Interviewer: The target is a PilZ domain-containing protein from Pseudomonadota, with this sequence: MKDTHRIEPREQVTLSLQLIGGGSGVIRDISASGLYFETDSEQQVGSLIDFEIELDTPGGPMKFKAQGQIVRIEPQGGRAGVGVKLLASRLVPVE

The starting binder is this nanobody: EVQLQASGGGFVQPGGSLRLSCAASGYTLSDIPVGWFRQAPGKEREFVSAINPASVDGTYYADSVKGRFTISRDNSKNTVYLQMNSLRAEDTATYYCAPIDLDFLYRLRQGLDYWGQGTQVTVSS

A model of the two together, with the target as the first chain:
Amino acid sequence: MKDTHRIEPREQVTLSLQLIGGGSGVIRDISASGLYFETDSEQQVGSLIDFEIELDTPGGPMKFKAQGQIVRIEPQGGRAGVGVKLLASRLVPVE
Amino acid sequence: EVQLQASGGGFVQPGGSLRLSCAASGYTLSDIPVGWFRQAPGKEREFVSAINPASVDGTYYADSVKGRFTISRDNSKNTVYLQMNSLRAEDTATYYCAPIDLDFLYRLRQGLDYWGQGTQVTVSS
């Protein structure tokens, strides 16, 4: 079966993520089981990452805390485009 | 895609209690965070409470409901509950529950009014 790569301009989603341990990224693509983001941090395929996504809801801010596994890395002009499969998550209020 | 069903709403006098239920079929609620949200007419939807997956402890409450509402989980019934005590008129709203997964995040950021059917809670004397 042929592999497909993510080539979708989903910049209408205004989500940023914060890497646990430092650094940030801009989410370019999101699906039920994963996401693709750009970051200035060095990453390795197969590694686990922990990250947070802040949700600005009309009733108050919230954080989505998650762990994913890196399944794809693409060079993006000195930055990395990183494909992630979601493994675990939880929701917490922002203090 | 799995939909959660909120139920248990009704009419209640100030100071009364209600217990809401959030149930799913074909989806294991104990593996994901589950949140309760509410929306009153003419107001924006707001966070009420959340419970983490069974493997990770944690419950969270909006300041407006702390000490009055309790979220809990019954994994044998694949159900999350919101016990609402000492109800006040300002608790009147449609209450929604949702699994907090990436699909939820995407829909939330798109501004979609997509929460499924909620359950109405009306607090009035």

None of these binders has been made or assayed, so every structure and binding effect is a prediction.

The first trial, numbering each chain sequentially, changes binder asparagine 52 to tyrosine, arginine 109 to glutamate and glutamine 110 to tryptophan. What happens?

Designer: Predicted affinity falls, and the starting design remains the incumbent. Originally, Asn52 in CDR2 lies against target Arg90 and hydrogen-bonds to the target's Leu91 backbone, while CDR3 residues Arg109 and Gln110 meet target Leu15 and Val13. The variant has no reliable pose, and no single mutation can be blamed.

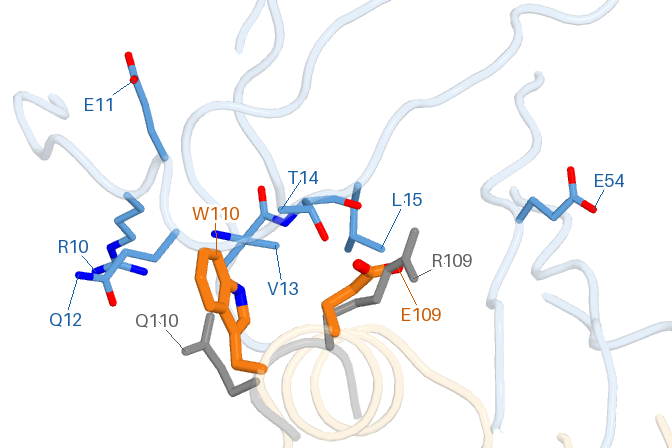
Arginine 109 to glutamate and glutamine 110 to tryptophan, overlaid on the earlier pose, with old side chains gray, new ones orange and target residues, including Val13 and Leu15, blue. These views use one predicted model apiece and draw its polar contacts as dashes; the text follows the consensus of the predictions, so the two can differ.

Interviewer: What about tyrosine 106 to arginine, in CDR3?

Designer: Predicted affinity rises, making this the incumbent. Arginine rests on target Ile30 as tyrosine did, but the pose shifts. Binder Arg109 gains hydrogen bonds to the backbone of target Val13 and Arg28, and binder Leu102 trades target Phe64 for Ser33. The more flexible side chain may let the loop settle better.

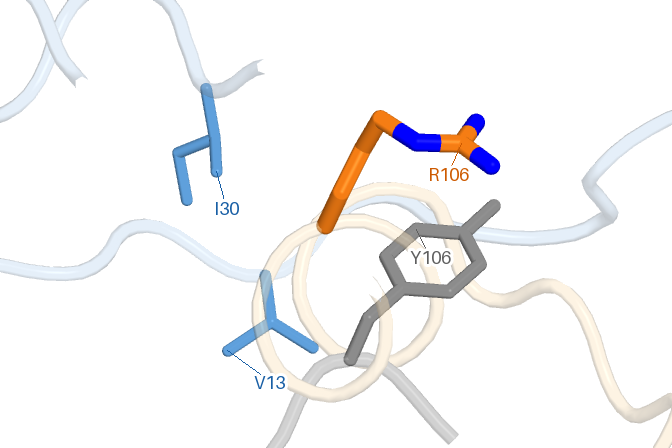
Tyrosine 106 to arginine, beside target Val13 and Ile30.

Interviewer: And proline 33 to serine, in CDR1?

Designer: Computed binding goes down. Proline sits against target Ser89, Arg90 and Leu91, whereas serine only grazes Arg90 and Leu91. A small polar side chain probably cannot replace the ring's nonpolar surface against this strand.

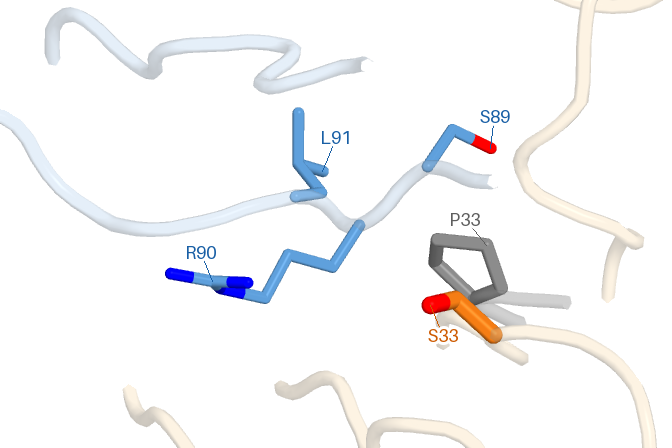
Proline 33 to serine, with target Ser89, Arg90 and Leu91.

Interviewer: How does leucine 112 to tyrosine fare?

Designer: Predicted affinity is about the same, so the incumbent stays. Neither side chain at this CDR3 position holds a lasting target contact. Elsewhere, binder Leu102 regains target Phe64 while binder Arg109 loses its backbone hydrogen bond with target Val13, changes that may offset each other.

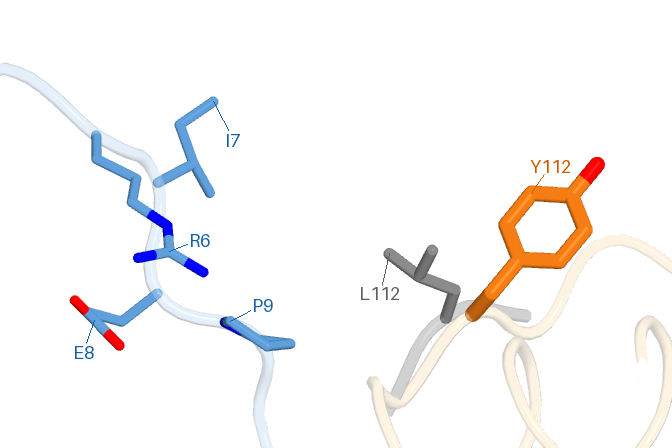
Leucine 112 to tyrosine, with target Arg6 through Pro9.

Interviewer: What does tyrosine 114 to histidine do?

Designer: Computed binding is essentially unchanged, and tyrosine stays. Neither ring steadily engages the target, which probably explains why this end of CDR3 tolerates the swap.

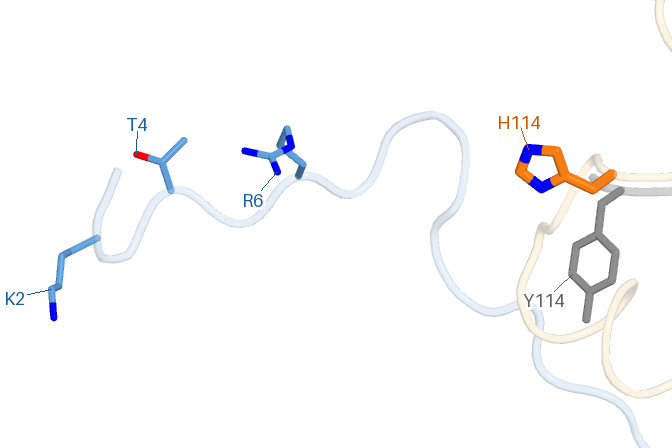
Tyrosine 114 to histidine, with target Lys2, Thr4 and Arg6.

Interviewer: And glycine 111 to tyrosine, in the same loop?

Designer: The calculation disfavors it. Glycine only skims target Arg6 and Pro9 through Glu11, while tyrosine presses against target Glu11 and Val13. The binder's framework gains contact with target Thr57 and Gly59, but binder Asn52 loses its packing against target Arg90. That loss may matter, though the contacts don't clearly explain the result.

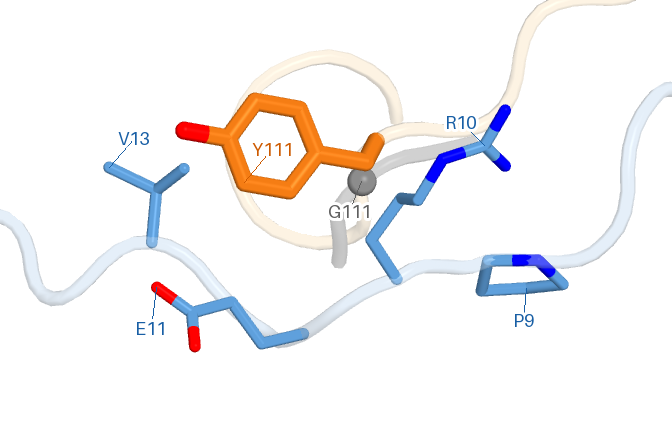
Glycine 111 to tyrosine, with target Pro9, Arg10, Glu11 and Val13.

Interviewer: What comes of aspartate 113 to glutamate?

Designer: Predicted affinity holds roughly level, and the incumbent stands. Neither acidic side chain has a stable target partner here in CDR3. Binder Leu108 picks up target Val13, and binder Arg109 hydrogen-bonds to the target's Ile27 backbone, without evident benefit.

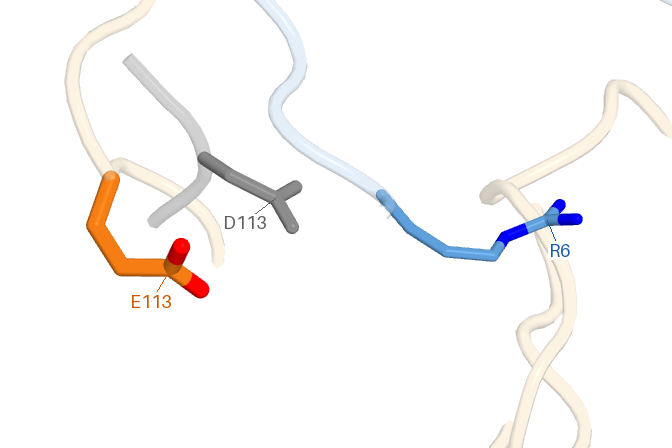
Aspartate 113 to glutamate, with target Arg6.

Interviewer: How about leucine 102 to serine, also in CDR3?

Designer: Predicted affinity decreases. Leucine nestles among target Ile30, Ala32, Ser33, Gly34 and Leu86. Serine instead hydrogen-bonds to the backbone of target Ser31 and Ala32, and binder Arg109 reaches target Ile30. These gains apparently don't repay the lost hydrophobic packing, perhaps because polar groups must shed water before they pair.

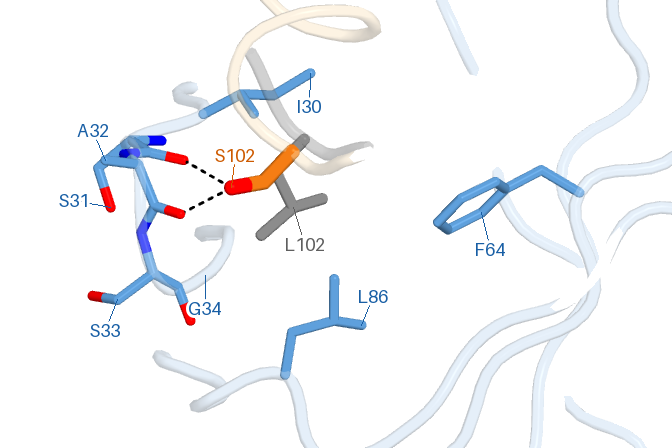
Leucine 102 to serine, with target Ile30 through Gly34, Phe64 and Leu86.

Interviewer: The next trial combines aspartate 103 to leucine, leucine 108 to lysine and glutamine 110 to glutamate, all in CDR3. What is the result?

Designer: Computed binding goes up, and all three mutations enter the incumbent. Leu103 rests on target Ala32, where aspartate had no steady contact. Binder positions 108 and 110 only brush the target, before and after. Binder Arg106 gains a hydrogen bond to the target's Ile30 backbone, and binder Phe47 and Leu102 pick up target Gly59 and Phe64, respectively. Replacing a charge with a nonpolar group beside alanine plausibly helps, but its share cannot be separated.

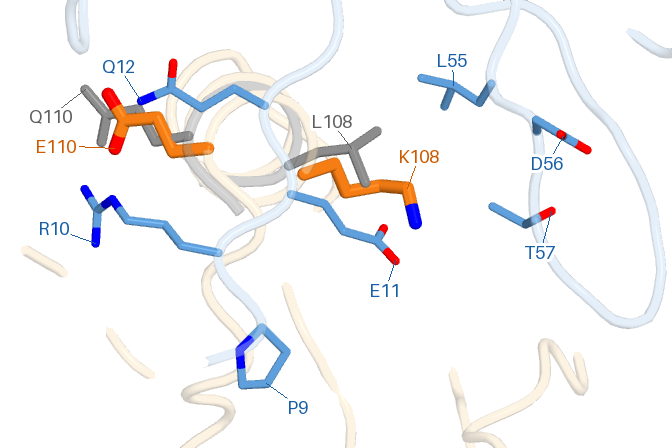
Leucine 108 to lysine and glutamine 110 to glutamate, with target Pro9 through Gln12 and Leu55 through Thr57.

Interviewer: What about proline 33 to serine together with aspartate 101 to asparagine and arginine 106 to leucine?

Designer: Predicted affinity falls sharply, and the variant cannot be placed with confidence. In the incumbent, Pro33 lies on target Arg90 and Leu91, Asp101 grazes target Phe64, and Arg106 both packs against and hydrogen-bonds to target Ile30. The serine was already disfavored alone and may contribute, but the other mutations aren't isolated.

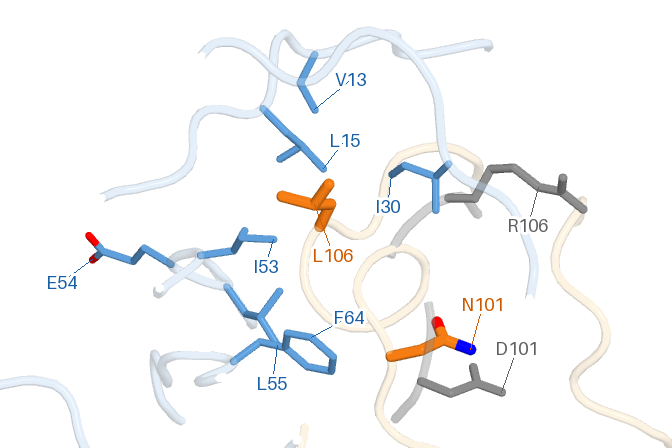
Arginine 106 to leucine and aspartate 101 to asparagine, overlaid on the earlier pose, with target Ile30, Leu55 and Phe64.

Interviewer: And alanine 50 to tyrosine, asparagine 52 to glutamine and leucine 105 to lysine?

Designer: The calculation strongly disfavors the set, and no dependable pose emerges. In the incumbent's CDR2, Ala50 lightly touches target Leu91, whose backbone hydrogen-bonds with binder Asn52. In CDR3, Leu105 sits against target Leu55 and Phe64. Crowding, a displaced hydrogen bond or a charge on that hydrophobic patch could each be responsible.

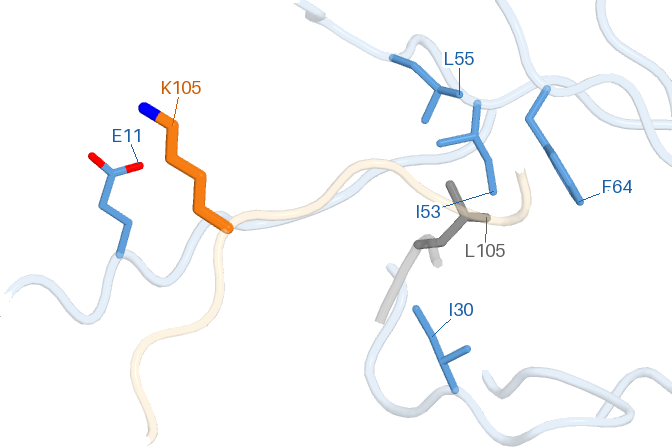
Leucine 105 to lysine, overlaid on the earlier pose, with target Ile53, Leu55 and Phe64.

Interviewer: What does leucine 105 to isoleucine do?

Designer: Predicted affinity increases, and this becomes the incumbent. Isoleucine keeps target Leu55 and Phe64 and adds Ile53, suggesting that branching nearer the backbone fits this patch better. In the binder's framework, Phe37 gains target Thr57, and Phe47 gains target Gly60 and Pro61. Meanwhile binder Glu46 leaves target Pro58, and binder Leu102 leaves target Ala32 and Ser33.

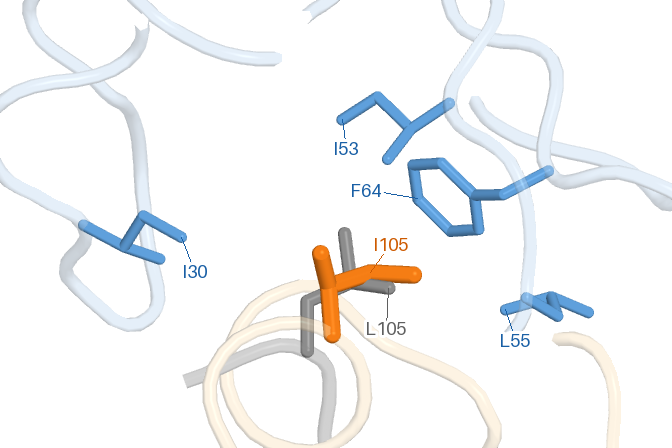
Leucine 105 to isoleucine, with target Ile30, Ile53, Leu55 and Phe64.

Interviewer: And aspartate 101 to glutamate, in CDR3?

Designer: Computed binding goes down steeply. Aspartate only skims target Phe64, while glutamate presses on target Ile30, Ala32 and Phe64, and the pose shifts. Despite some new contacts elsewhere, binder Phe37 and Phe47 lose the ones they just gained. The longer side chain may push a negative charge into nonpolar surroundings.

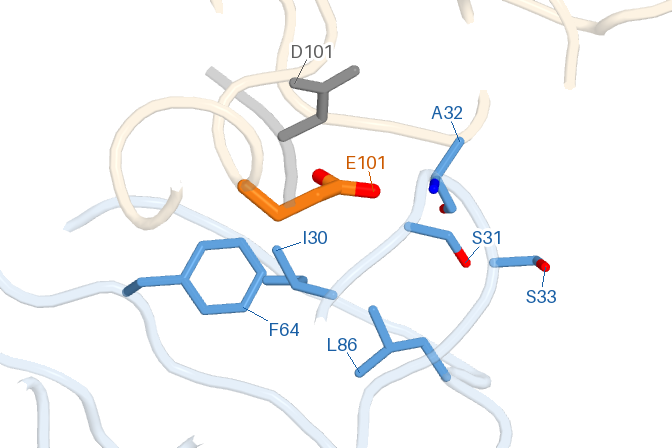
Aspartate 101 to glutamate, with target Ile30, Ala32 and Phe64.

Interviewer: How do proline 53 to isoleucine, leucine 103 to phenylalanine and arginine 107 to lysine fare together?

Designer: Predicted affinity decreases. On the binder, Ile53 in CDR2 keeps target Arg90, Phe103 keeps target Ala32 and adds Ser31, and position 107 still has no steady partner. The cost may lie elsewhere: binder Phe37 and Val56 lose target Thr57 and Arg90, respectively, and binder Tyr60 loses its hydrogen bond to the target's Leu91 backbone. Which mutation causes this is unclear.

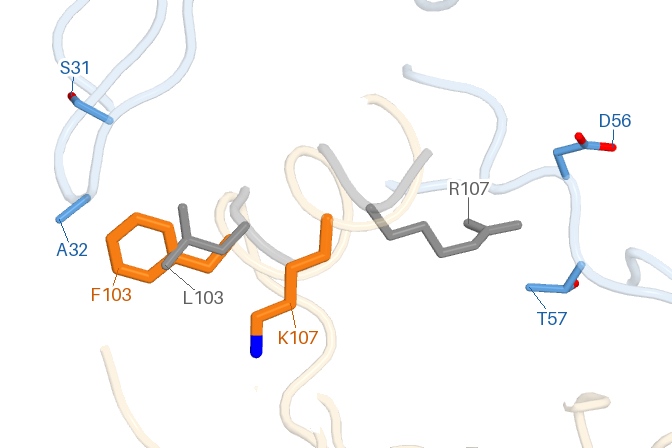
Leucine 103 to phenylalanine and arginine 107 to lysine, with target Ser31, Ala32, Asp56 and Thr57.

Interviewer: What if proline 33 to tyrosine accompanies leucine 103 to phenylalanine and arginine 107 to lysine?

Designer: Predicted affinity falls a long way, with no trustworthy pose. The previous trial shares two of these mutations and suffers less, which casts suspicion on the tyrosine without isolating it. Its large ring may not fit where binder Pro33 meets target Arg90 and Leu91.

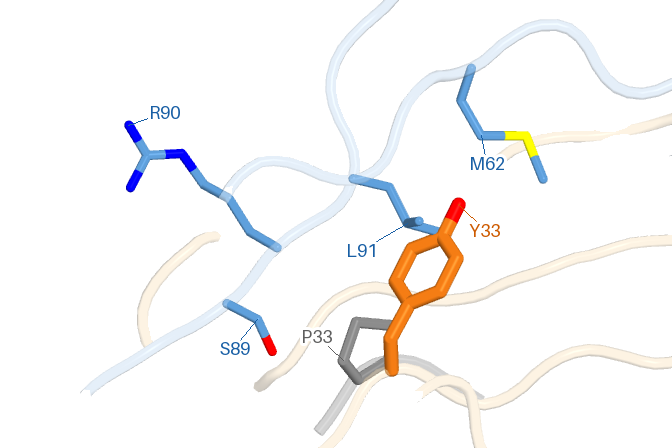
Proline 33 to tyrosine, overlaid on the earlier pose, with target Met62 and Ser89 through Leu91.

Interviewer: What about alanine 50 to isoleucine, phenylalanine 104 to leucine and arginine 107 to lysine?

Designer: They are heavily disfavored by the calculation. Binder Ile50 sits more firmly on target Met62 and Leu91 than alanine did, but Leu104 in CDR3 loses phenylalanine's hold on target Leu55 and Thr57. Binder position 107 stays unengaged, and the framework loses contacts with target Thr57, Gly60 and Pro61. The aromatic ring may help brace that target loop, though the effects are entangled.

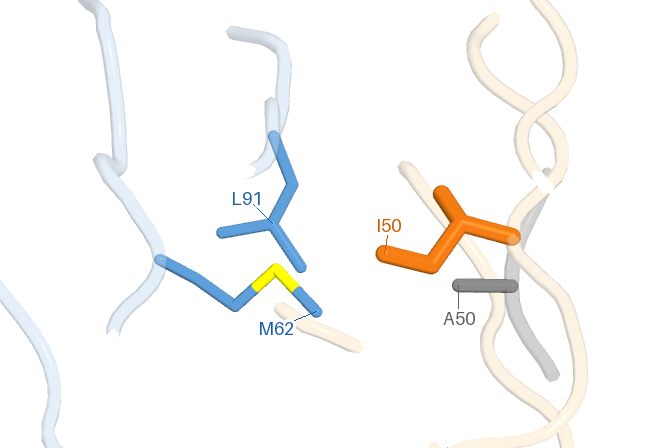
Alanine 50 to isoleucine, with target Met62 and Leu91.

Interviewer: And asparagine 52 to aspartate, isoleucine 100 to phenylalanine and leucine 103 to phenylalanine?

Designer: Computed binding goes far down, and the pose is uncertain. In the incumbent, Asn52 hydrogen-bonds to the target's Leu91 backbone, Ile100 touches target Leu55 and Leu91, and Leu103 covers target Ala32. Aspartate lacks asparagine's side-chain hydrogen-bond donor, and the rings may crowd the interface, but neither explanation is established.

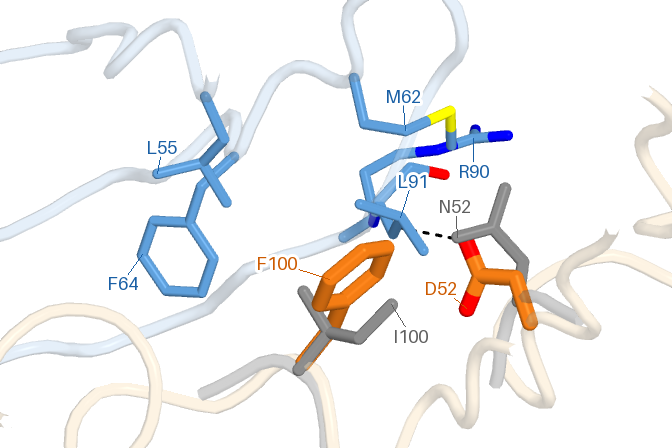
Isoleucine 100 to phenylalanine and asparagine 52 to aspartate, with target Leu55, Arg90 and Leu91.

Interviewer: What happens with arginine 106 to asparagine?

Designer: Predicted affinity decreases greatly. Asparagine touches target Val13 and Ile30 but loses the hydrogen bond to the latter's backbone. The pose shifts, giving binder Leu102 and Leu103 new partners while the framework loses contacts with target Thr57 and Pro61. Arginine's reach and flexibility may help CDR3 and the framework engage at once.

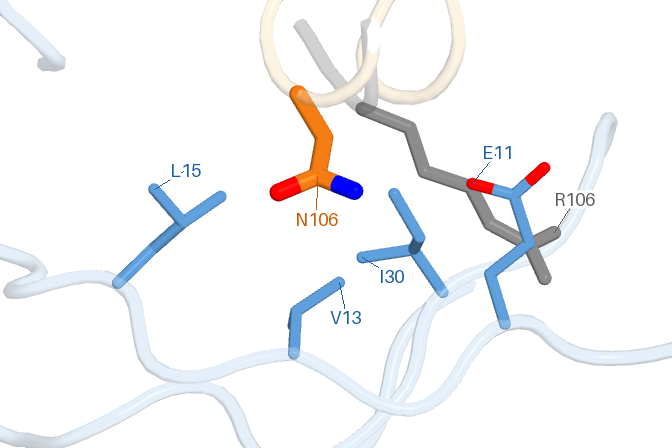
Arginine 106 to asparagine, with target Glu11, Val13, Leu15 and Ile30.

Interviewer: Which design comes out best overall?

Designer: The one carrying aspartate 103 to leucine, leucine 105 to isoleucine, tyrosine 106 to arginine, leucine 108 to lysine and glutamine 110 to glutamate. Its predicted affinity is far above the starting design's, and its interface is modelled with confidence.

Its sequence is: EVQLQASGGGFVQPGGSLRLSCAASGYTLSDIPVGWFRQAPGKEREFVSAINPASVDGTYYADSVKGRFTISRDNSKNTVYLQMNSLRAEDTATYYCAPIDLLFIRRKREGLDYWGQGTQVTVSS

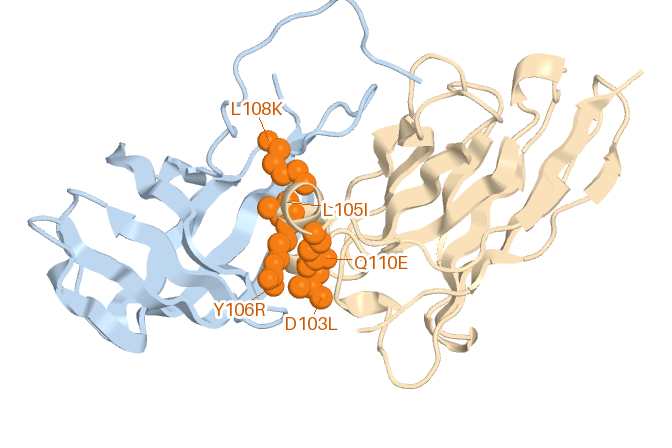
The whole final complex, with the target pale blue, the binder pale orange and side chains that differ from the start as orange spheres.

Interviewer: So what does this target want from a binder?

Designer: The predictions favor a well-fitted hydrophobic stretch in CDR3: Ile100 against target Leu55 and Leu91, Leu102 against target Gly34, Phe64 and Leu86, Leu103 on target Ala32, Phe104 on target Leu55 and Thr57, and Ile105 among target Ile53, Leu55 and Phe64. Single mutations support leucine at 102 and isoleucine at 105 most directly, along with arginine at 106, which reaches the target's Ile30 backbone.

They also favor keeping the binder's compact Pro33 and hydrogen-bonding Asn52 and Tyr60 along the target strand around Leu91, with the framework aromatics Phe37 and Phe47 on the target loop from Thr57 to Pro61. Binder positions 112 to 114 seem indifferent to the changes tried.

On the binder, the predictions argue against serine at 33 or 102, asparagine at 106, tyrosine at 111 and glutamate at 101. Those last two touch more of the target yet lower computed binding, so a new contact needs weighing against what it may disturb elsewhere.